# Side-chain substitutions in a minibinder for a histidine-containing phosphotransfer protein

Target sequence: MALPSLKAQLNNSVQSMFDEGMLDSQFAQIQALQDESNPNFIAEVITSFCTDAERIITELSKNMTQQNVNFSNLESCVHQLKGSSSSIGAQRLKLACADLQQAFDDQNKAGCLQALNIITREYFLLRGKFETLIQLEKRILAIEAKQQQQSSYHAAGSI

Starting binder sequence: SVLEQMRPEVIMIIKRGAEKIHSDLKSGADAEEEIEEIIDELYDMAKANGYNLSKEEIVEIVEEFIAKIDAAEAQ

Predicted starting complex, target first:
């Protein structure tokens, strides 16, 4: 796979996420912090976010399967997930968290279950997009490192 | 400390800003305006994420990270 094609795939993937409202300008600020001195910064932030988000979603799911829902724990978990989503620029997931908060405020357990299902689907869709992004970045970095190595390498008459 | 109260991803962003400032300082170039711009950006980012930190507090956190980088490089 040629390097320009991979860079175009990465750019298109990220732009699609912005266009769909999956990401907001906070993610662009994270992108601006990555450079040659730390080419893995975005991957590090995404990995930290996904680890925490999965822990919180597991806690939310456990809470919602209890006979007596712990609304204090529910409120705490959704607040944490909404905050983490805001910090990374996961706008659509943040909005899904707000819907769960609204269902909580309405004391509507069926609405809370529905909102949690939406949060779970939005998170795994986001995670899938992030995994693709990270893999494209890894491939680009590997090719660039290889080209730098090969550019110092002079092969007379072979092509 | 203030760092213990922050979300991990916000801490990572501030730490990354500190790394860029440290690099500017080591270059020996006239980077004072770039450093101030990074501090302003970190301040605005923290405020947008719900943290009520002064610029002085942001600078203190940045200096703490830079000190850790310097200590690690001295080993």
């Amino acid at each position: 796979m040629a390097l320009p094609s991979l860079k175009a795939q990465l750019n298109n993937s990220v732009q699609s996420m912005f266009d769909e409202g999956m990401l907001d300008s906070q993610f662009a600020q994270i992108q601006a912090l990555q450079d040659e001195s730390n080419p893995n910064f975005i991957a590090e932030v995404i990995t930290s976010f996904c680890t925490d988000a999965e822990r919180i979603i597991t806690e939310l799911s456990k809470n919602m399967t209890q006979q007596n829902v712990n609304f204090s724990n529910l409120e705490s978990c959704v607040h944490q997930l909404k905050g983490s989503s805001s910090s990374i620029g996961a706008q659509r997931l943040k909005l899904a968290c707000a819907d769960l908060q609204q269902a909580f405020d309405d004391q509507n357990k069926a609405g809370c279950l529905q909102a949690l299902n939406i949060i779970t689907r939005e998170y795994f869709l986001l995670r899938g997009k992030f995994e693709t992004l990270i893999q494209l970045e890894k491939r680009i970095l590997a090719i660039e490192a290889k080209q730098q190595q090969q550019s110092s390498y002079h092969a007379a008459g072979s092509i | 400390s203030v760092l213990e109260q922050m979300r991990p991803e916000v801490i990572m962003i501030i730490k990354r800003g500190a790394e860029k400032i440290h690099s500017d300082l080591k270059s020996g170039a006239d980077a004072e305006e770039e450093i101030e711009e990074i501090i302003d950006e970190l301040y605005d980012m923290a405020k947008a994420n719900g943290y009520n930190l002064s610029k002085e507090e942001i600078v203190e956190i940045v200096e703490e990270f830079i000190a850790k980088i310097d200590a690690a490089e001295a080993q």

The target is a histidine-containing phosphotransfer protein from rosids, and the binder is a 75-residue helical miniprotein. The site on the target is mostly helical. It includes nonpolar residues (I30, L33, F41, V45), a loop carrying D35, S37 and N38, and a serine-rich stretch around S84 and S87. The starting binder approaches it with R7 in a loop, E9, M12, I13, R16 and K20 on helix 1, and N49 on helix 2.

All structures and outcomes here are computed predictions, plausible but untested by experiment. Each mutant is compared with its parent, the best design up to that point.

## The binder helices facing target L33 and S87

If the binder takes on E41L, its engagement with the target will likely be enhanced. The original glutamate, on helix 2, has no steady partner, whereas leucine rests against target Q29 and L33. Elsewhere, binder I13, M45 and N49 pick up contacts with target V45, S87 and G83, respectively, while R7 and E9 lose some packing. A reasonable inference is that an uncharged side chain suits the surface around L33 better than a carboxylate, which is costly to take out of water. E41L is carried forward.

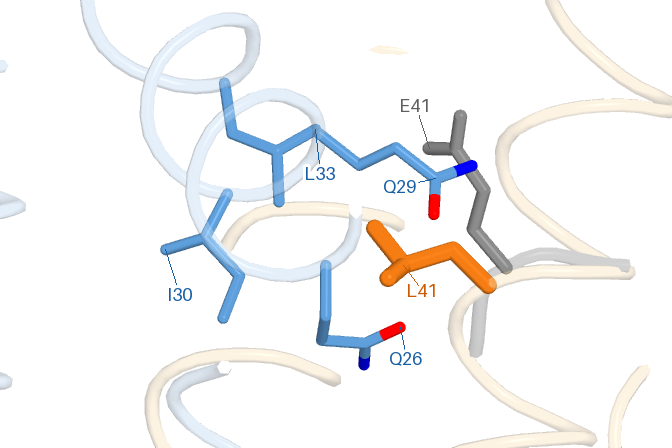
E41L near target Q26, Q29, I30 and L33, with the old binder laid onto the new pose, the old side chain in gray, the new one in orange and target residues in blue. Each close-up shows one of several predicted models, with close polar atoms joined by dashes; a bond that most other predictions lack is treated as absent in the text.

Against the target, the R16Y mutant is predicted to perform far worse than the parent. From helix 1, R16 forms a salt bridge with target D35, hydrogen-bonds to S37 and the backbone of L33, and lies against L33, N38 and F41. With tyrosine, the binder cannot be placed reliably, so there are no new contacts to interpret. A neutral, rigid ring probably cannot replace arginine's charge and spread of hydrogen-bond donors. R16 stays.

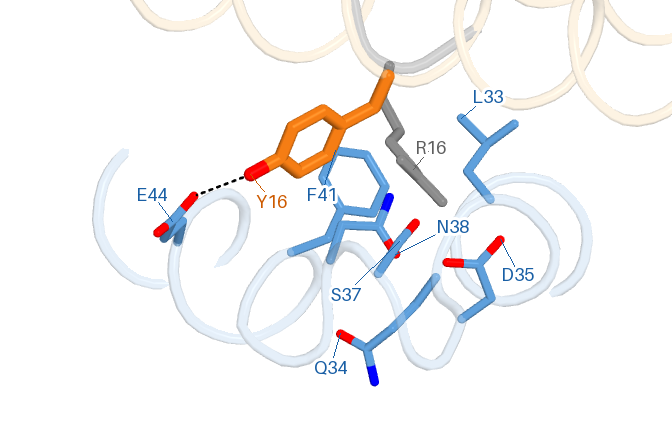
R16Y with nearby target residues, including L33, D35, S37, N38 and F41.

Versus the parent, R16L is expected to bind far worse. Again, no dependable arrangement of the complex emerges. Leucine could in principle mimic the greasy stem of arginine beside target L33 and F41, but it offers nothing to D35, S37 or the backbone. Nonpolar character alone seems insufficient here, and the substitution is dropped.

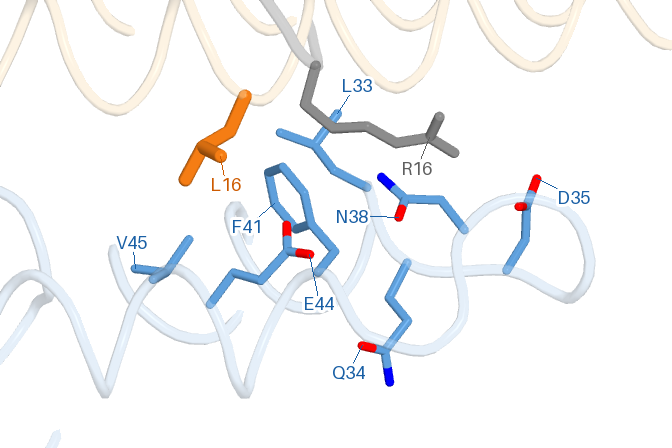
R16L among target residues including L33, D35, F41 and V45.

The M45V mutant shows improved predicted binding to the target. Both methionine and valine at this helix 2 position touch target S87, and the new contact appears a turn away, where binder L41 now reaches target I30. The shorter side chain may let the helix settle more snugly, and it has less flexibility to lose on binding. M45V joins E41L in the parent.

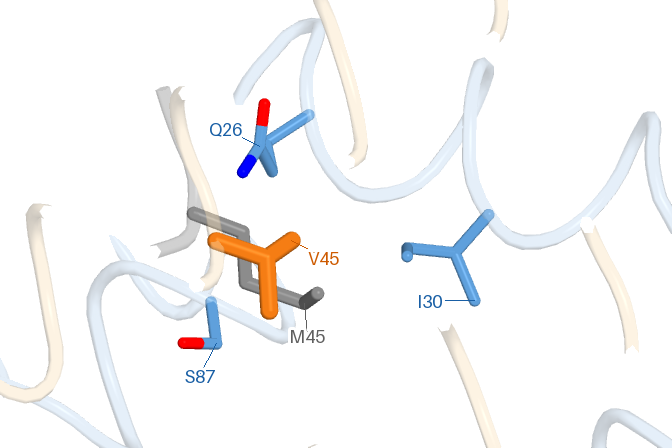
M45V beside target Q26, I30 and S87.

L41Q in the binder, when compared with the parent, produces looser modelled binding. Glutamine keeps leucine's contacts with target Q29 and L33 and adds a hydrogen bond to the Q29 backbone, but it gives up I30. Binder R16 also loses target N38, and binder V45 loses S87, although R7, A48 and N49 gain contacts along the serine-rich stretch. The new hydrogen bonds apparently do not repay the lost packing and the cost of confining a flexible polar side chain. The parent keeps L41.

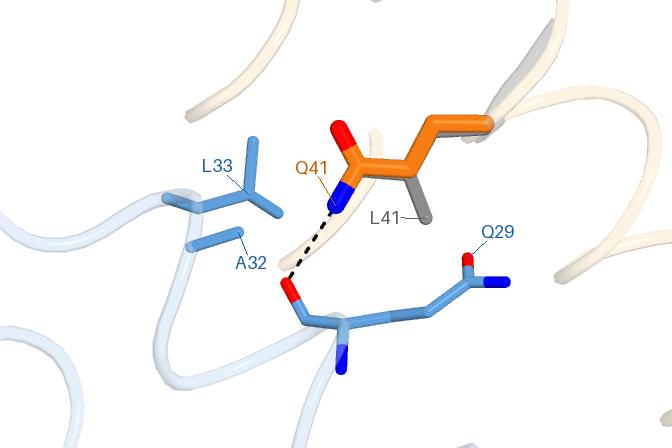
L41Q near target Q29, A32 and L33, with the old binder laid onto the new pose.

Upon K20Y, the complex with the target is predicted to form less readily. Lysine, a turn beyond R16 on helix 1, leans on target L33 and pairs with D35. Tyrosine preserves the L33 contact but not the salt bridge, and an added contact between binder M12 and target S48 does not make up the difference. The missing positive charge is the likeliest cause, and K20 is retained.

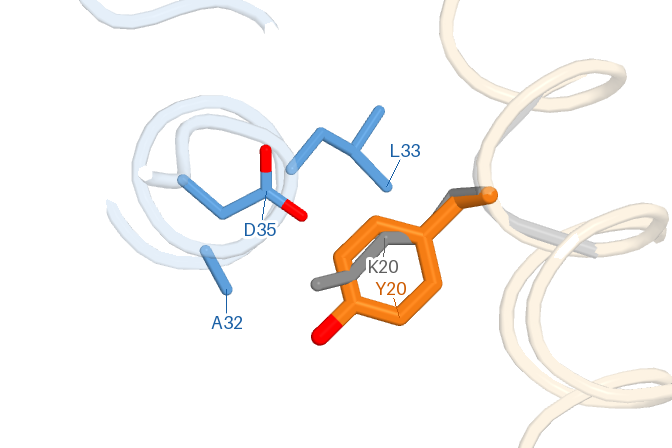
K20Y with target A32, L33 and D35.

If the binder takes on R16P, its engagement with the target will likely be severely impaired. The model finds no trustworthy placement for this mutant. Proline removes the side chain that holds the target's D35 loop, and it also lacks the backbone NH that a helix normally uses. Because tyrosine and leucine fare as badly, losing arginine may be explanation enough, even without helix distortion. The parent is unchanged.

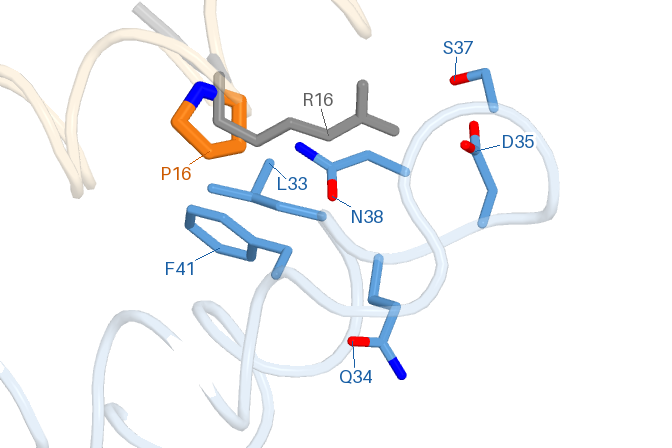
R16P laid onto the earlier design's pose, near target L33, Q34, D35, S37, N38 and F41.

## Binder helix 1 along target S84, V45 and I30

Against the target, the E9L mutant is predicted to perform better than the parent. Glutamate hydrogen-bonds to target S84 but sits close to another negative charge, target D52. Leucine trades that hydrogen bond for packing against target V45 and S84, and binder L41 additionally touches Q26. Relief of repulsion and better nonpolar contact are both plausible contributors, and this substitution changes both at once. E9L is carried forward.

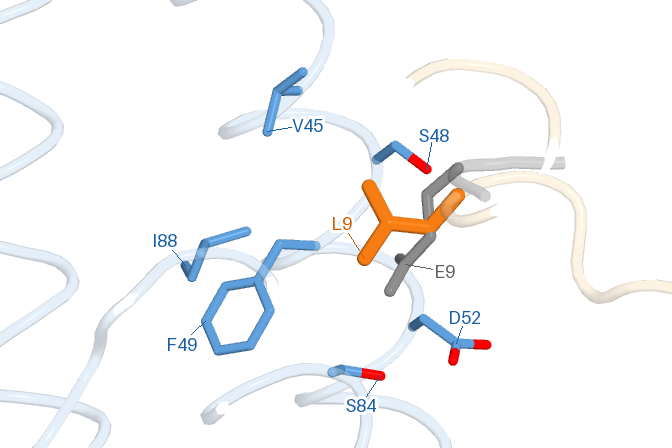
E9L surrounded by target V45, S48, F49, D52, S84 and I88.

Versus the parent, L9A is expected to bind worse. Alanine loses the packing against target V45 and S84. Its backbone hydrogen-bonds to target S48, and binder I13 gains a contact with target V45, but these do not compensate. Since alanine and leucine are both neutral, the comparison suggests that leucine does more than remove a charge: its bulk probably fills useful space. L9 stays.

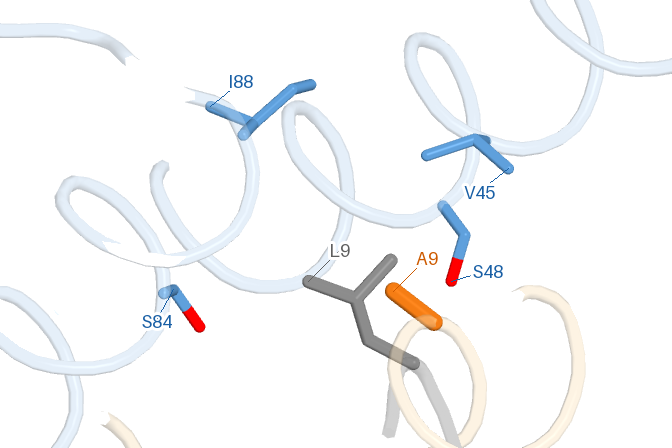
L9A with target V45, S48, S84 and I88.

The M12L mutant shows essentially unchanged predicted binding. Methionine lies across target E44, V45 and S48, while leucine keeps the first two and exchanges S48 for F41. Binder L9 also reaches target F49 and I88. The two side chains seem to cover this patch comparably, a reminder that additional contacts need not mean a better design. The parent keeps M12.

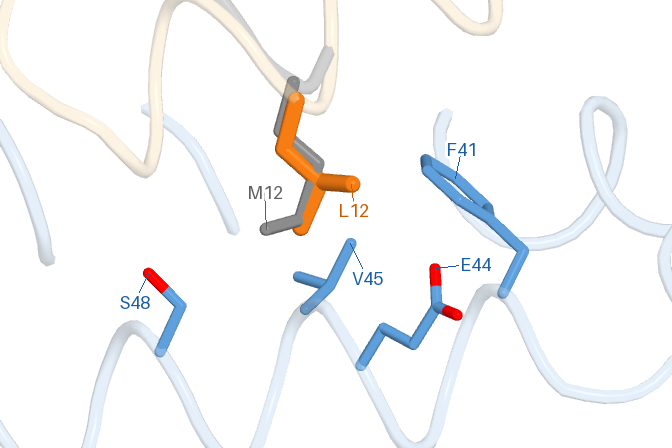
M12L against target F41, E44, V45 and S48.

I13R in the binder, when compared with the parent, produces much looser modelled binding. Isoleucine touches target I30. Arginine extends to L33 and F41 as well, and hydrogen-bonds to Q26 and the S87 backbone. Meanwhile, binder R7 loses its salt bridge with target D52 and its hold on Q80, despite some new packing by R7 and L9. Forcing a long, charged side chain among nonpolar residues probably carries a desolvation cost and disturbs neighboring interactions. I13 is retained.

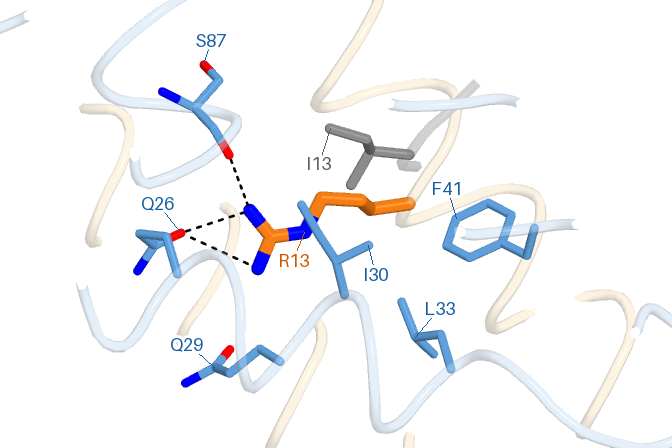
I13R among target Q26, Q29, I30, L33, F41 and S87.

## The nonpolar patch and its surroundings

Upon L41T, the complex is predicted to form about as readily as with the parent. Leucine's packing against target Q26, Q29, I30 and L33 gives way to a hydrogen bond from threonine to Q29. Position 41 therefore does not strictly require a large hydrophobic residue. Perhaps a compact polar group is easier to accommodate than the longer glutamine or glutamate, though the contacts alone do not explain the tie. L41 remains in the parent.

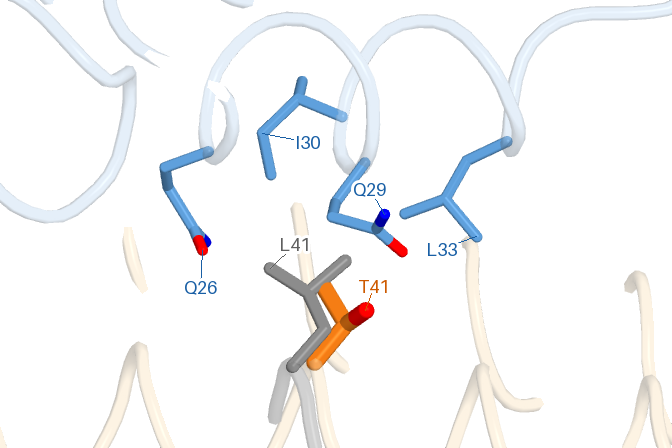
L41T beside target Q26, Q29, I30 and L33.

If the binder takes on M12I, its engagement with the target will likely be preserved. Isoleucine keeps target E44 and gains F41 while letting go of V45 and S48, and binder L9 again picks up target F49 and I88. Together with M12L, this suggests that position 12 accepts similarly sized nonpolar side chains regardless of branching. The substitution is not adopted.

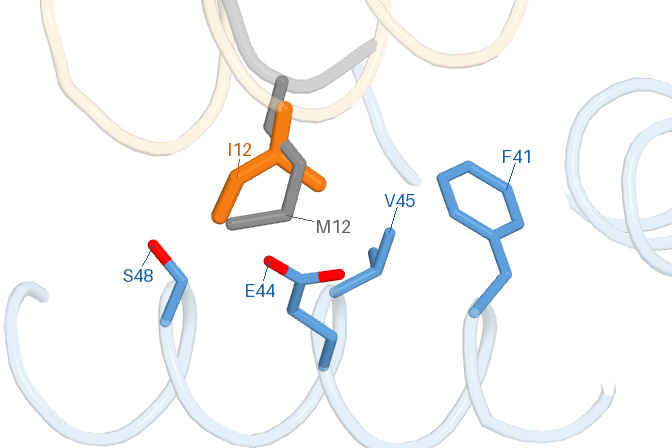
M12I with target F41, E44, V45 and S48.

Against the target, the E56D mutant is expected to perform on par with the parent. Position 56 lies on binder helix 3, and neither glutamate nor aspartate makes a lasting contact with the target. Shortening the side chain while keeping its charge presumably leaves the interface undisturbed. E56 stays.

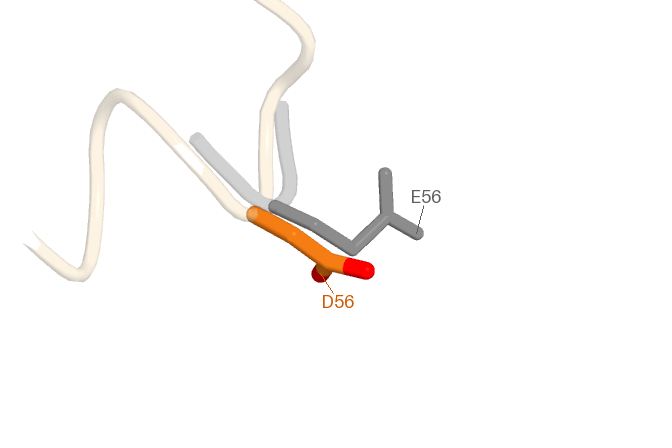
E56D on the binder, with no target residue close enough to draw.

Versus the parent, G17Y is predicted to bind far worse. Glycine on helix 1 only grazes target L33, whereas tyrosine sits firmly against it. Binder L9 gains target F49, but R16 loses its hydrogen bond to S37, and K20 loses both L33 and the salt bridge with D35. The ring likely acts as a wedge that holds its neighbors away from the target loop. A residue with almost no contacts can matter because it leaves room, and G17 is kept.

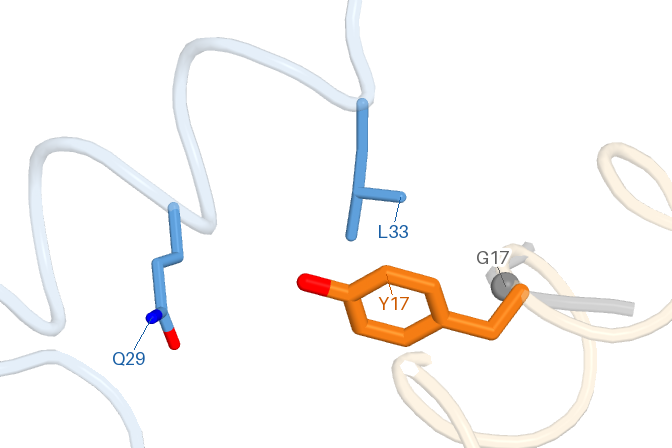
G17Y next to target Q29 and L33.

## The edge of binder helix 2 near target Q29

The E37K mutant shows about the same predicted binding as the parent. Glutamate has no steady contact with the target, and lysine merely brushes Q29. That a full charge reversal makes so little difference suggests that no important electrostatic partner lies within reach. The parent keeps E37.

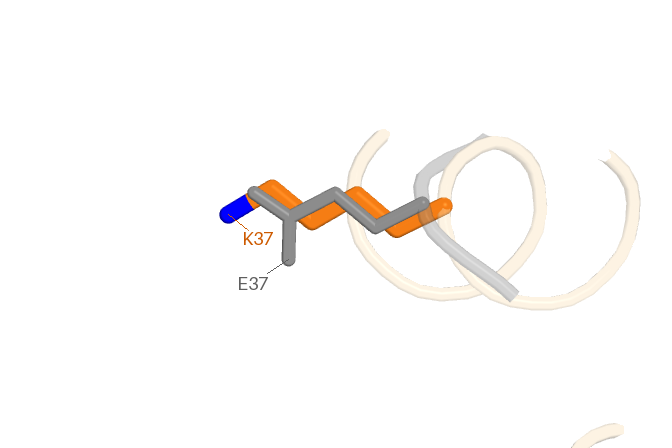
E37K on the binder, with no target residue near enough to show.

E37L in the binder, when compared with the parent, produces equivalent modelled binding. Leucine makes only glancing contact with target Q29, where glutamate had none that lasted. The same exchange helps at positions 9 and 41, but here there seems to be too little target surface for leucine to cover. It is not carried forward.

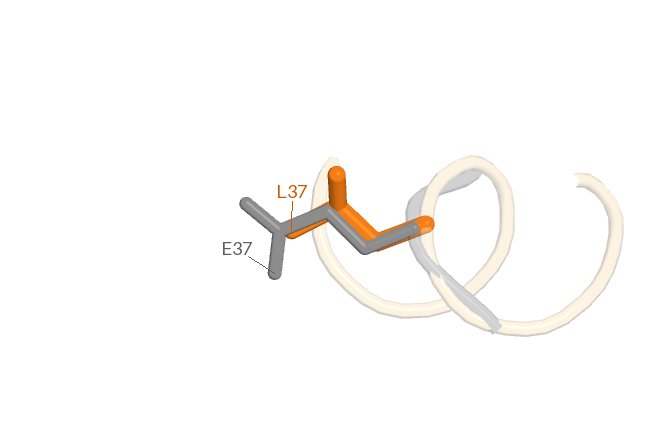
E37L on the binder, with no target residue in drawing range.

Upon E37S, the complex is expected to form as readily as before. Serine, too, only skims target Q29. With acidic, basic, nonpolar and small polar residues all faring alike, position 37 appears to lie outside the working interface. The parent is unchanged.

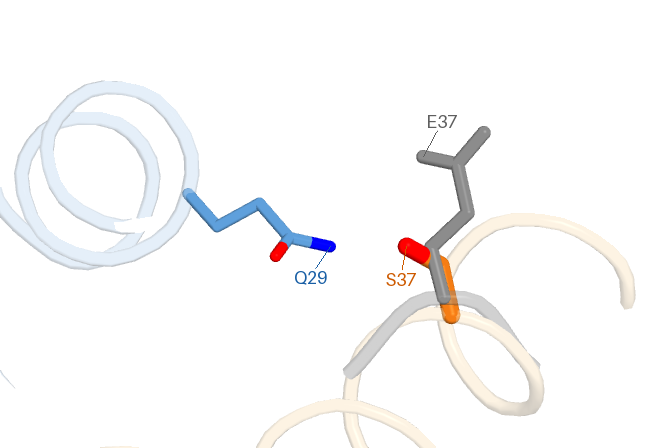
E37S with target Q29.

If the binder takes on D40E, its engagement with the target will likely be preserved. Neither aspartate nor the longer glutamate holds a contact with the target. Although position 40 adjoins binder L41, consecutive helix residues point roughly 100 degrees apart, which may explain why one meets the target and the other does not. D40 stays.

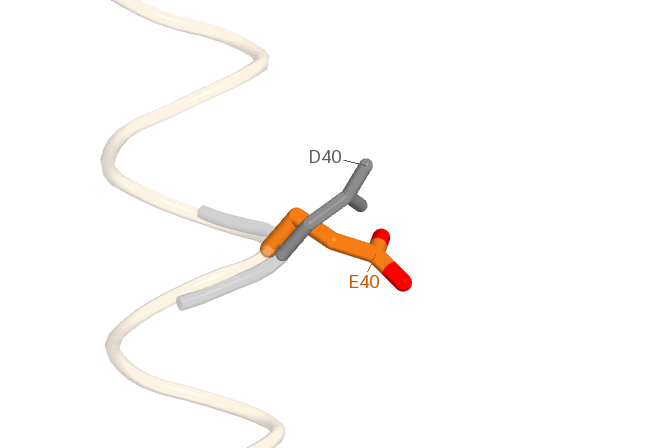
D40E on the binder, with no target residue close enough to appear.

## The whole interface

The best design carries E9L, E41L and M45V, and it is predicted to bind far better than the starting binder, with a confidently modelled interface.

Final binder sequence: SVLEQMRPLVIMIIKRGAEKIHSDLKSGADAEEEIEEIIDLLYDVAKANGYNLSKEEIVEIVEEFIAKIDAAEAQ

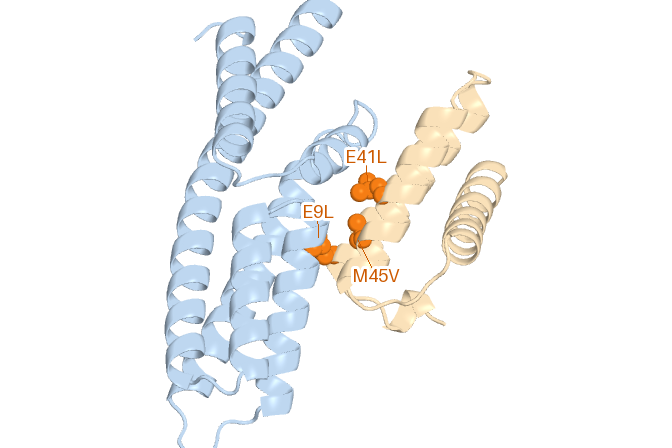
The final complex, with the target in pale blue, the binder in pale orange and the E9L, E41L and M45V side chains as orange spheres.

The predictions favor a binder that pairs positive charges with the target's D35 loop. Arginine at position 16 looks especially important, as every replacement tried is far worse, and K20 supports it with its own salt bridge to D35. Across the site, binder R7 pairs with target D52 and hydrogen-bonds to Q80 and S84, while N49 hydrogen-bonds to target S87, although neither position is tested by substitution.

Between these polar anchors, the predictions favor uncharged side chains of fitting size on the binder: leucine at 9, isoleucine at 13, valine at 45, and leucine or threonine at 41. Position 12 accepts methionine, leucine or isoleucine, and the substitutions tried at 37, 40 and 56 make little difference.

They disfavor glutamate or alanine at 9, arginine at 13, glutamate or glutamine at 41, and tyrosine in place of the charge at 20. Position 17 is probably best left as glycine, which gives R16 and K20 room to reach the target loop.